Biochemist: What kind of surface does this 63-residue minibinder cover on its target, a bacterial SRPBCC family protein?

The target sequence is: MKFSKEITINAPAEKVWDILAHKFTEVGSWARSIPHSVVNNEAQKVNNSPVGGRVCETSIGHISEEFIDYNEEGMTFSFKGVITSIMFSNVISTNTVEVIDENTSKVTVTPSIDLKVLGLLMYPLIRMSLSKTINEVLIDLKYFAENDRPSPEKLATQNNI

The starting binder is: MKYKKYSEEELKKINEGLDKIIEEKPGGVTDFDAAFLKKLQDEFSDDNDEFYSIKARLTEYLN

Predicted structure:
Amino acid sequence: MKFSKEITINAPAEKVWDILAHKFTEVGSWARSIPHSVVNNEAQKVNNSPVGGRVCETSIGHISEEFIDYNEEGMTFSFKGVITSIMFSNVISTNTVEVIDENTSKVTVTPSIDLKVLGLLMYPLIRMSLSKTINEVLIDLKYFAENDRPSPEKLATQNNI
Amino acid sequence: MKYKKYSEEELKKINEGLDKIIEEKPGGVTDFDAAFLKKLQDEFSDDNDEFYSIKARLTEYLN
Repeated sequence: MKFSKEITINAPAEKVWDILAHKFTEVGSWARSIPHSVVNNEAQKVNNSPVGGRVCETSIGHISEEFIDYNEEGMTFSFKGVITSIMFSNVISTNTVEVIDENTSKVTVTPSIDLKVLGLLMYPLIRMSLSKTINEVLIDLKYFAENDRPSPEKLATQNNI
Repeated sequence: MKYKKYSEEELKKINEGLDKIIEEKPGGVTDFDAAFLKKLQDEFSDDNDEFYSIKARLTEYLN
């Protein structure tokens, strides 16, 4: 299963890249689906990435997300989700920031997930749930980058930090 | 073609079967899997469409 979601953000690409990449471990401060996040000191850096990975506290547990590719100049990276599941394997997300103009950028998120037999049975539900989660992250990123504060929806989740 | 609507009794049995899978974790279901299935149940809880047929097949496969 592989698809892309994108959003146009009224902020400079370098600002958006700073939020996504340089502050990779701070995703819990702005994304509604991630109440808390911290650096994963066990994960190895890749191609001079700022960290090796992060651990995200989510409604489905804590998930280690570890870089497998990083390109500062291209403003793109990929990470793997480290999970144990009978539904999923090889969970990868690729994130790219593109310059549109001096004050406008485009962010694209591309998940790639191998589905086991049970995951294939659940495919329509998994696809819809993942799509919703990615769209919410992109909406919260846009709000955060444009307003320098978390979205009202993020604040409503009562962030513990 | 749309799927046939389930009765309220059928929906109750399907949801009870999914609740049992989440609680008992049969067939190698991990804590991650159970949490994810619970998330899906909450997201689609009032849906009378094809998603109940998927949930029913899941409960047959694992129970």

Structural biologist: A largely hydrophobic one. Target loops supply Ile60 and the stretch from Ile83 to Phe88, while a helical region supplies Leu118, Leu121, Met122, Pro124, Leu125 and their neighbours, including the polar Ser129 and Thr133. The binder covers it with a loop and its second and third helices. All structures and outcomes here are computed predictions, not measurements. Each mutant is built on and compared with the template, meaning the best design so far.

Biochemist: Binder Thr30, in the loop, rests against target Thr84 and hydrogen-bonds to its backbone. Would T30N likely compromise the binder's hold?

Structural biologist: Yes, the predicted hold is weaker. Asn30 keeps the hydrogen bond but loses the packing, which suggests that threonine's branched shape is useful. Elsewhere, binder Lys39 loses its bond to target Ser129, and binder Ile54 leaves target Met122. Thr30 stays.

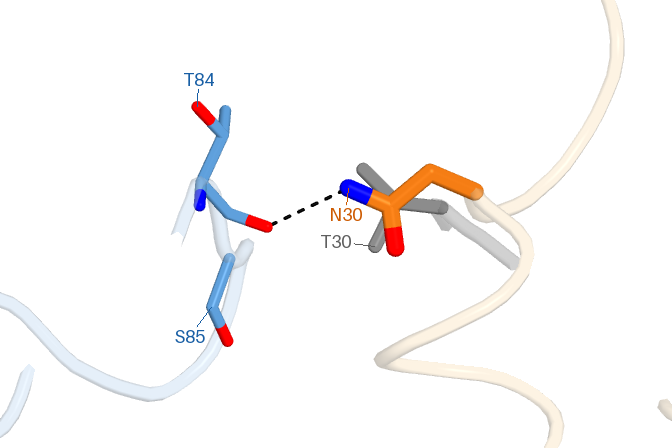
T30N near target Thr84 and Ser85, with the old side chain in gray, the new one in orange and target residues in blue. Here and below, any dashes link polar atoms that lie close in one sampled model; the text follows the consensus of the predictions, so the two can differ.

Biochemist: In helix 2, binder Lys39 touches target Ile60 and hydrogen-bonds to Ser129 and Thr133. In helix 3, binder Phe51 lies against target Pro124, Leu125 and Met128. Is K39Q/F51K likely to hurt the interaction?

Structural biologist: Yes, it is predicted to hurt, so the template stands. The mutant cannot be placed reliably on the target, leaving its contacts unknown. The shorter glutamine may miss the two hydroxyls, and lysine may bring charge onto a greasy patch, but the effects cannot be separated.

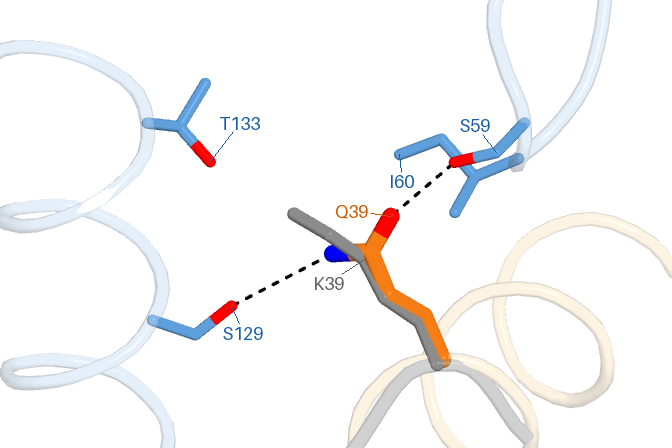
K39Q with target Ser59, Ile60, Ser129 and Thr133.

Biochemist: Binder Tyr61, in helix 3, leans on target Leu118. Does Y61M retain less affinity than the template?

Structural biologist: No, its predicted affinity is about the same. Methionine also reaches target Leu118, so the ring seems dispensable. Binder Glu50 picks up target Pro124, while binder Phe51 loses target Met128. The template keeps tyrosine.

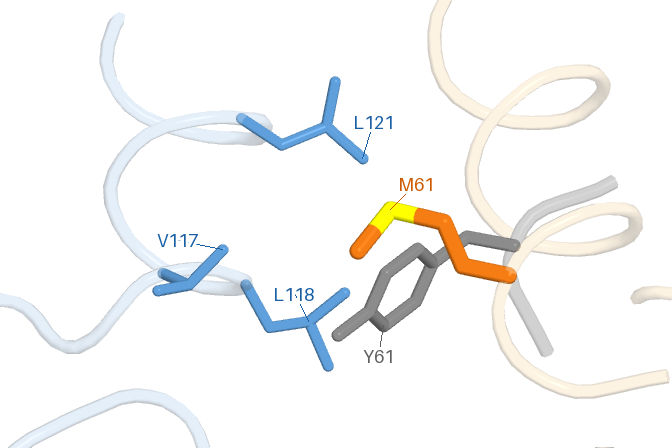
Y61M with target Val117, Leu118 and Leu121.

Biochemist: Gly28, in the binder loop, only grazes target Ile86. Does G28E improve binding, or is it a liability?

Structural biologist: It's a predicted liability and is dropped. Glutamate still hardly reaches target Ile86. Among other shifts, binder Val29 loses its packing on that residue as binder Asp33 gains it. The loop may need glycine's flexibility, or a charge may sit poorly beside isoleucine.

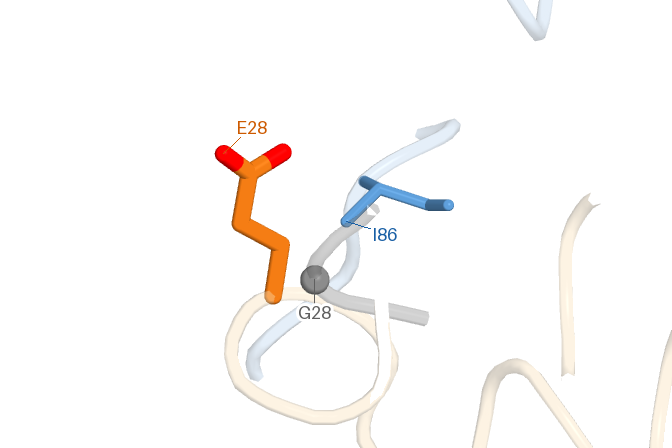
G28E with target Ile86.

Biochemist: Next along the loop, binder Val29 sits against target Ile86. Is V29S harmful or helpful?

Structural biologist: Harmful, according to the prediction. Ser29 merely brushes target Thr84, and the binder shifts. Its Thr30 lets go of target Thr84, while its Tyr6 and Ile14 meet target Leu121 and Leu118, respectively. Valine stays; its hydrophobic contact probably helps seat the loop.

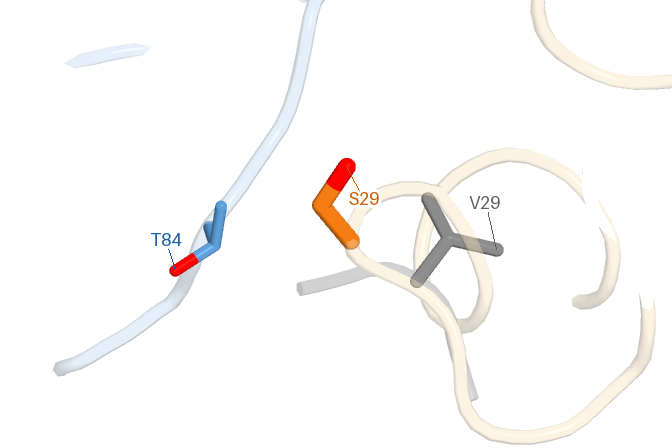
V29S near target Thr84, with the old binder laid onto the new pose.

Biochemist: Back at binder Thr30, with its packing and hydrogen bond to target Thr84, would T30H likely compromise the hold?

Structural biologist: Yes, the modelled hold loosens. His30 finds no lasting partner on the target. Both asparagine and histidine give up the packing on target Thr84, so compact threonine seems the better fit and is kept.

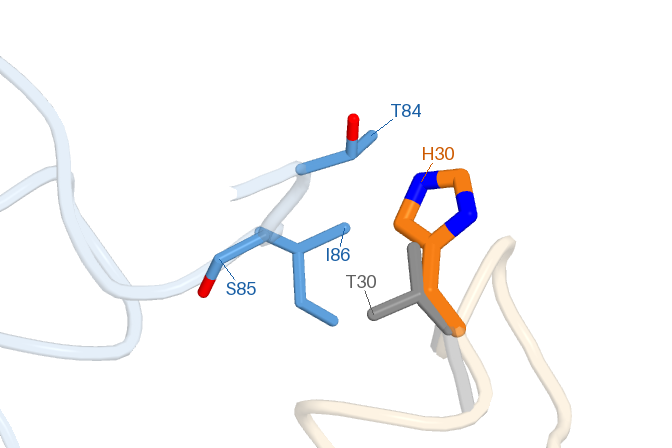
T30H with target Thr84, Ser85 and Ile86.

Biochemist: In helix 2, binder Asp33 hydrogen-bonds to target Ser85 and the Ile86 backbone, and touches Met87. Binder Phe44 covers target Leu125 and Met128. Is D33N/F44Y likely to hurt the interaction?

Structural biologist: Yes, the predicted damage is large, and neither substitution is kept. No dependable bound arrangement emerges. Asparagine replaces a charged hydrogen-bond acceptor with a neutral amide, and tyrosine adds a hydroxyl near nonpolar side chains. Either or both could be responsible.

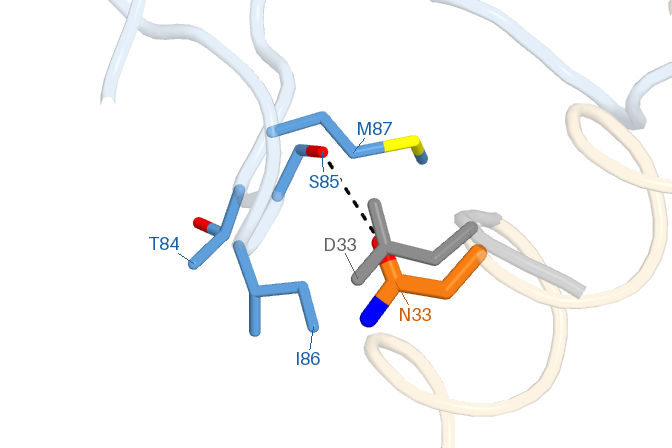
D33N with target Thr84, Ser85, Ile86 and Met87.

Biochemist: In the same helix, binder Phe32 contacts target Ile60, Ile83, Ser85 and Phe88, and binder Phe36 contacts target Ile60, Met87, Phe88 and Ile126. Does F32R/F36Y retain less affinity than the template?

Structural biologist: Yes, it is expected to retain less. Tyr36 keeps the same partners. Arg32 hydrogen-bonds to the backbone of target Ile60 and His62 but loses Ser85 and Phe88. The binder moves, and its Val29 and Thr30 lose their contacts. The new bonds apparently fail to repay the lost packing, though the added hydroxyl may also cost something. Both phenylalanines stay.

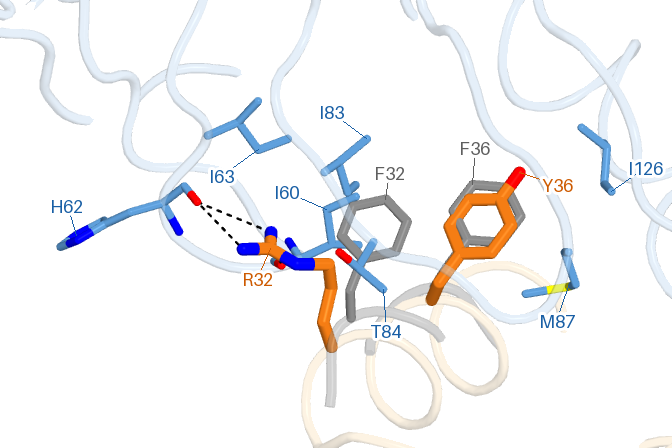
F32R/F36Y with target Ile60, His62, Ile83, Met87 and Ile126.

Biochemist: Binder Thr59, in helix 3, has no consistent contact with the target. Does T59I improve binding, or is it a liability?

Structural biologist: It improves predicted binding and becomes the template. Ile59 has no regular target partner either, so contacts don't explain the gain. Isoleucine generally suits a helix better than threonine and might steady the binder itself.

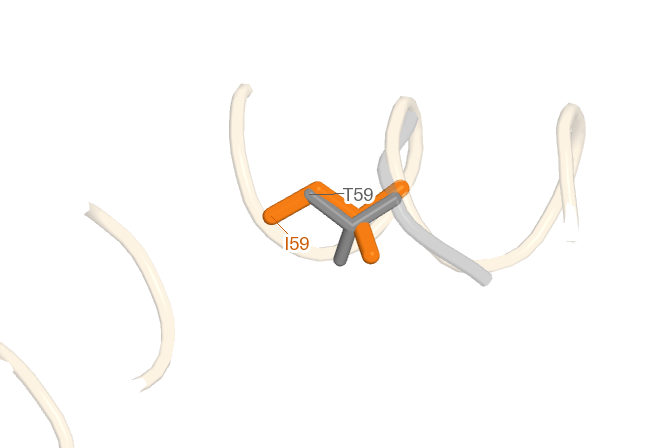
T59I, with no target residue close enough to be drawn.

Biochemist: Binder Lys55, a turn earlier, also lacks a steady target partner. Is K55A harmful or helpful?

Structural biologist: Helpful, by the prediction, and it joins T59I in the template. Ala55 makes no firm contact, but binder Ile54 gains target Leu121, while binder Phe51 and Leu62 lose target Met128 and Leu118, respectively. Those mixed changes offer no clear explanation. Alanine's strong preference for helices may contribute.

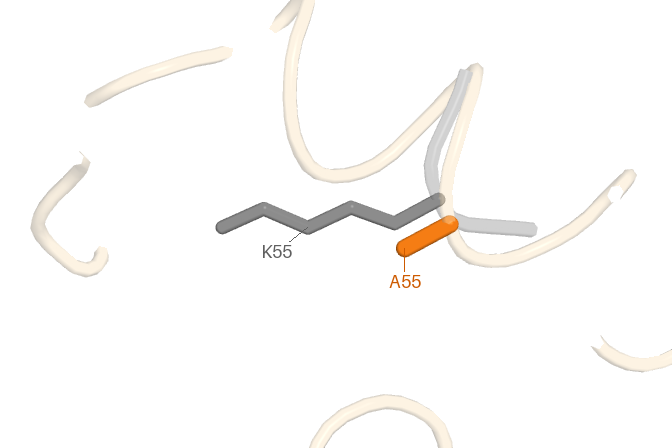
K55A, with no target residue near enough to be drawn.

Biochemist: Binder Ile54, in helix 3, now touches target Leu121, Met122, Pro124 and Leu125. Would I54P likely compromise the hold?

Structural biologist: Yes, a weaker hold is predicted, and the template is unchanged. Proline keeps only target Met122 and Leu125, and binder Arg57 loses target Leu121, although helix 2 picks up some contacts. Proline has less reach and lacks a backbone amide hydrogen, so it probably disturbs both packing and helix.

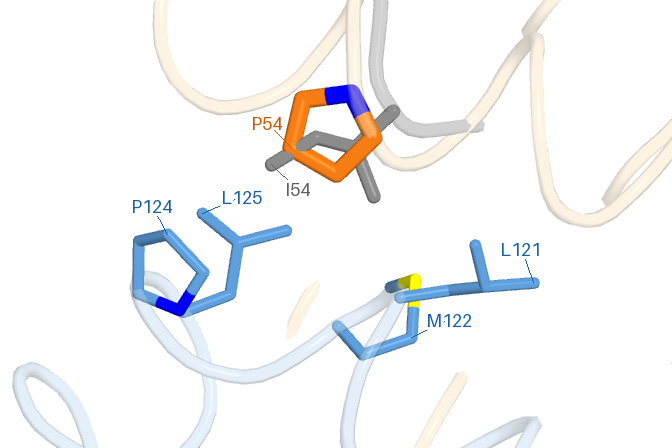
I54P with target Leu121, Met122, Pro124 and Leu125.

Biochemist: Binder Leu11, in helix 1, has no stable target contact, while binder Ile54 lies on the patch just described. Is L11K/I54R likely to hurt the interaction?

Structural biologist: No, it is actually predicted to help, and both substitutions enter the template. Arg54 lies along target Met122, Pro124 and Leu125 and hydrogen-bonds to the Leu121 backbone. Its hydrocarbon stem can stand in for isoleucine while its tip reaches a carbonyl. Binder Phe32 also gains target Ile63, and binder Leu37 trades target Met122 for Met87. Lys11 finds no steady partner, so arginine offers the more visible explanation, but this pair doesn't isolate it.

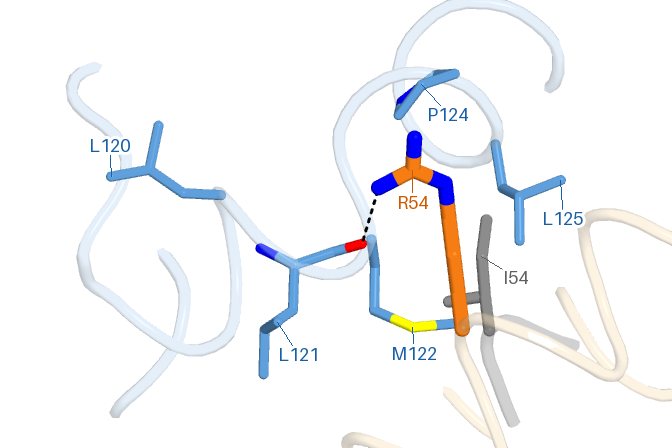
I54R with target Leu120, Leu121, Met122, Pro124 and Leu125.

Biochemist: In the loop, binder Val29 still meets target Ile86. Does V29I retain less affinity than the template?

Structural biologist: No, the computed affinity is much the same, and valine stays. Ile29 preserves the contact, although binder Asp33 loses its packing on target Ile86. Taken with the serine mutant, this suggests that a branched hydrophobic residue suits the position and an extra carbon adds little.

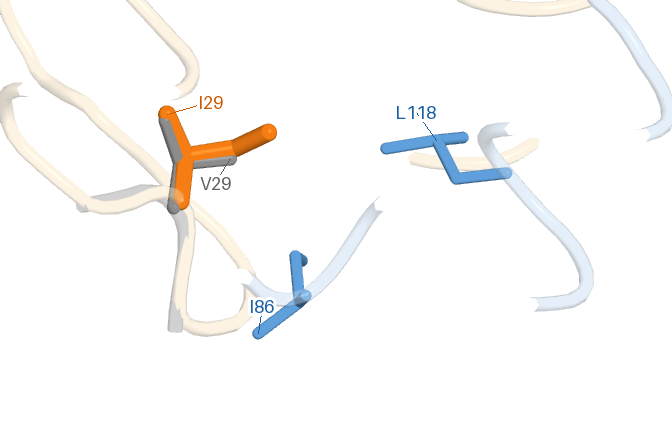
V29I with target Ile86 and Leu118.

Biochemist: In helix 2, binder Ala35 touches target Ile60, and binder Leu40 now touches target Leu125 and Ile126. Does A35S/L40F improve binding, or is it a liability?

Structural biologist: It's a large predicted liability and is set aside. Ser35 still meets target Ile60, and Phe40 adds target Met122 and Ser129, but binder Lys39 loses its hydrogen bond to target Thr133. Touching more residues need not mean fitting better: the ring may crowd the interface, or serine may be too polar beside isoleucine.

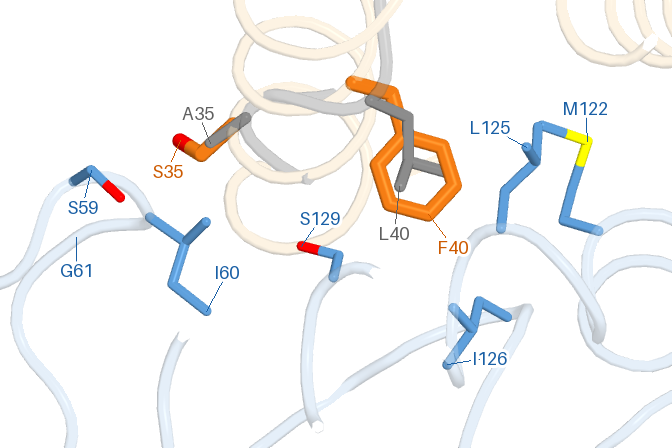
A35S/L40F with target Ile60, Met122, Leu125, Ile126 and Ser129.

Biochemist: In helix 3, binder Leu58 contacts target Leu118 and Met122, and binder Tyr61 now contacts target Val117 and Leu118. Is L58Y/Y61R harmful or helpful?

Structural biologist: Neither, going by the prediction, so the template stands. Both new residues keep those partners, and Tyr58 adds target Met87. This part of the surface seems to accept varied side chains with enough hydrocarbon, though opposing effects could be cancelling.

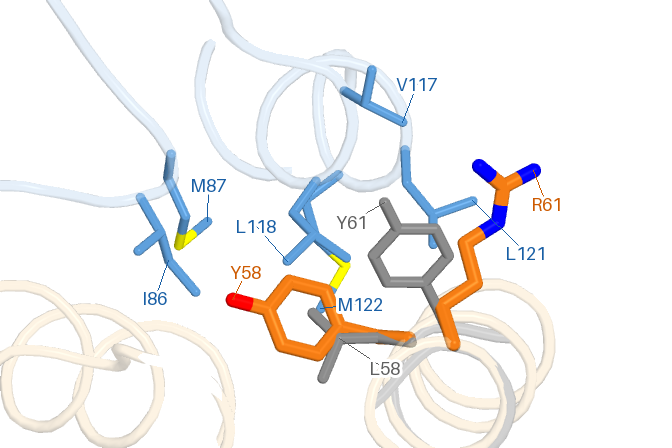
L58Y/Y61R with target Met87, Val117, Leu118 and Met122.

Biochemist: Binder Phe44 covers target Leu125 and Met128, and binder Arg54 combines its packing with a bond to the target Leu121 backbone. Would F44Y/R54Q likely compromise the hold?

Structural biologist: Yes, severely in the prediction, and neither is adopted. Both residues keep their packing partners, but Gln54 lacks the backbone bond. Binder Leu37 and Leu40 also lose target Met87 and Ile126, respectively. The missing bond may matter. So may the tyrosine hydroxyl, since F44Y appears in two heavily penalized mutants, though in neither alone.

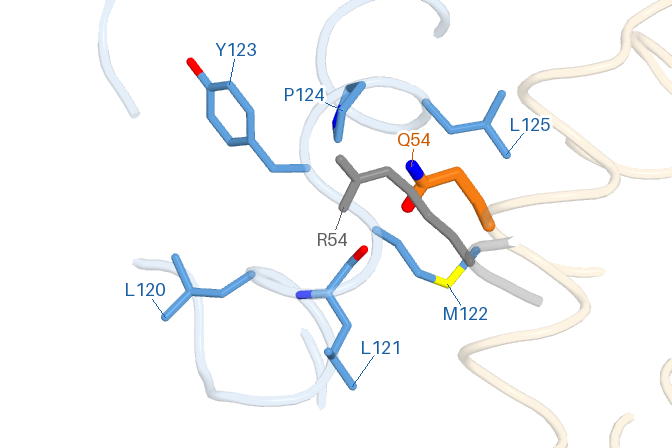
R54Q with target Leu121, Met122, Pro124 and Leu125.

Biochemist: Beside binder Arg54 and its bond to target Leu121, binder Ala55 just skims target Met122. Does R54I/A55K, restoring both starting residues, retain less affinity than the template?

Structural biologist: Yes, it is predicted to retain less, so Arg54 and Ala55 stay. Ile54 keeps the packing without the hydrogen bond, and Lys55 has no settled contact. Binder Phe51 regains target Met128, but helix 2 loses packing on target Ile63, Ile86 and Ile126. Binder Lys11 is present on both sides of this comparison, so the result supports Arg54 and Ala55 as a pair.

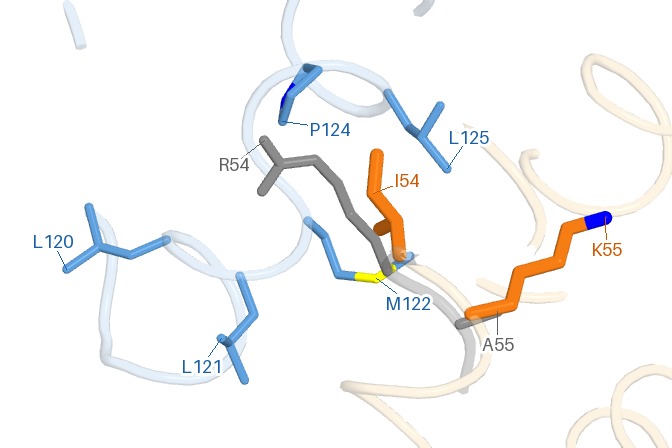
R54I/A55K with target Leu121, Met122, Pro124 and Leu125.

Biochemist: Binder Tyr61 rests on target Val117 and Leu118. Does Y61W improve binding, or is it a liability?

Structural biologist: Neither; it's predicted to be neutral, and tyrosine stays. Tryptophan touches the same residues, while binder Leu40 loses target Ile126. As with methionine and arginine, a long or broad side chain seems sufficient here, and extra bulk brings no evident reward.

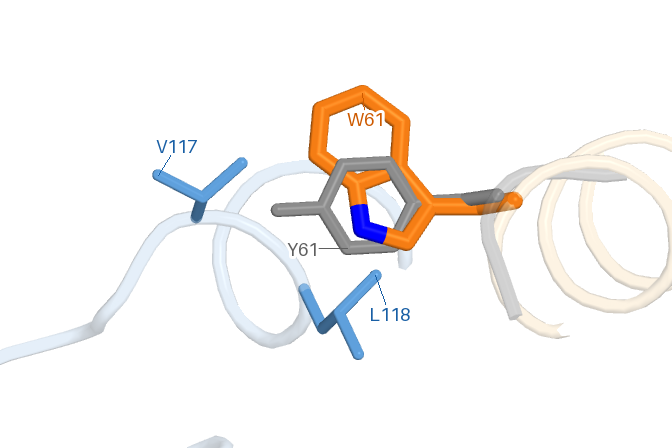
Y61W with target Val117 and Leu118.

Biochemist: Which design comes out best overall?

Structural biologist: The one carrying L11K/I54R/K55A/T59I. Its predicted binding is far better than that of the starting design, and its interface is modelled with confidence.

Its sequence is: MKYKKYSEEEKKKINEGLDKIIEEKPGGVTDFDAAFLKKLQDEFSDDNDEFYSRAARLIEYLN

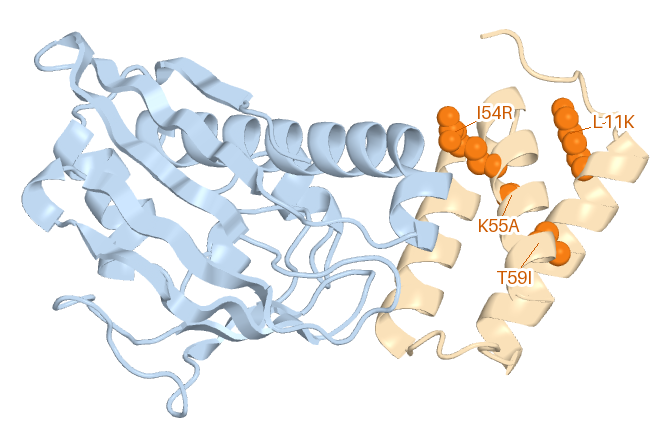
The whole final complex, with the target in pale blue, the binder in pale orange and the side chains of L11K/I54R/K55A/T59I as orange spheres.

Biochemist: So what does this target want from a binder?

Structural biologist: The predictions favor a hydrophobic face with well-placed hydrogen bonds. On binder helix 2, Phe32 and Phe36 cover the target loops, Ala35 sits by target Ile60, and Leu40 and Phe44 meet target Leu125. Binder Asp33 bonds to target Ser85 and the Ile86 backbone, while binder Lys39 and Glu43 bond to target Ser129. The binder loop does best with glycine at 28, a branched hydrophobic residue at 29 and threonine at 30.

On binder helix 3, they favor nonpolar contact from positions 51 and 58, and an arginine at 54 that both packs and reaches the target backbone. Alanine at 55 and isoleucine at 59 help, perhaps indirectly, and position 61 is tolerant. They disfavor proline at 54, glutamate at 28, serine at 29, and asparagine or histidine at 30. On the evidence of paired substitutions only, they also advise against making the interface phenylalanines more polar, removing the charge of Asp33 or Lys39, and combining serine at 35 with a bulkier residue at 40.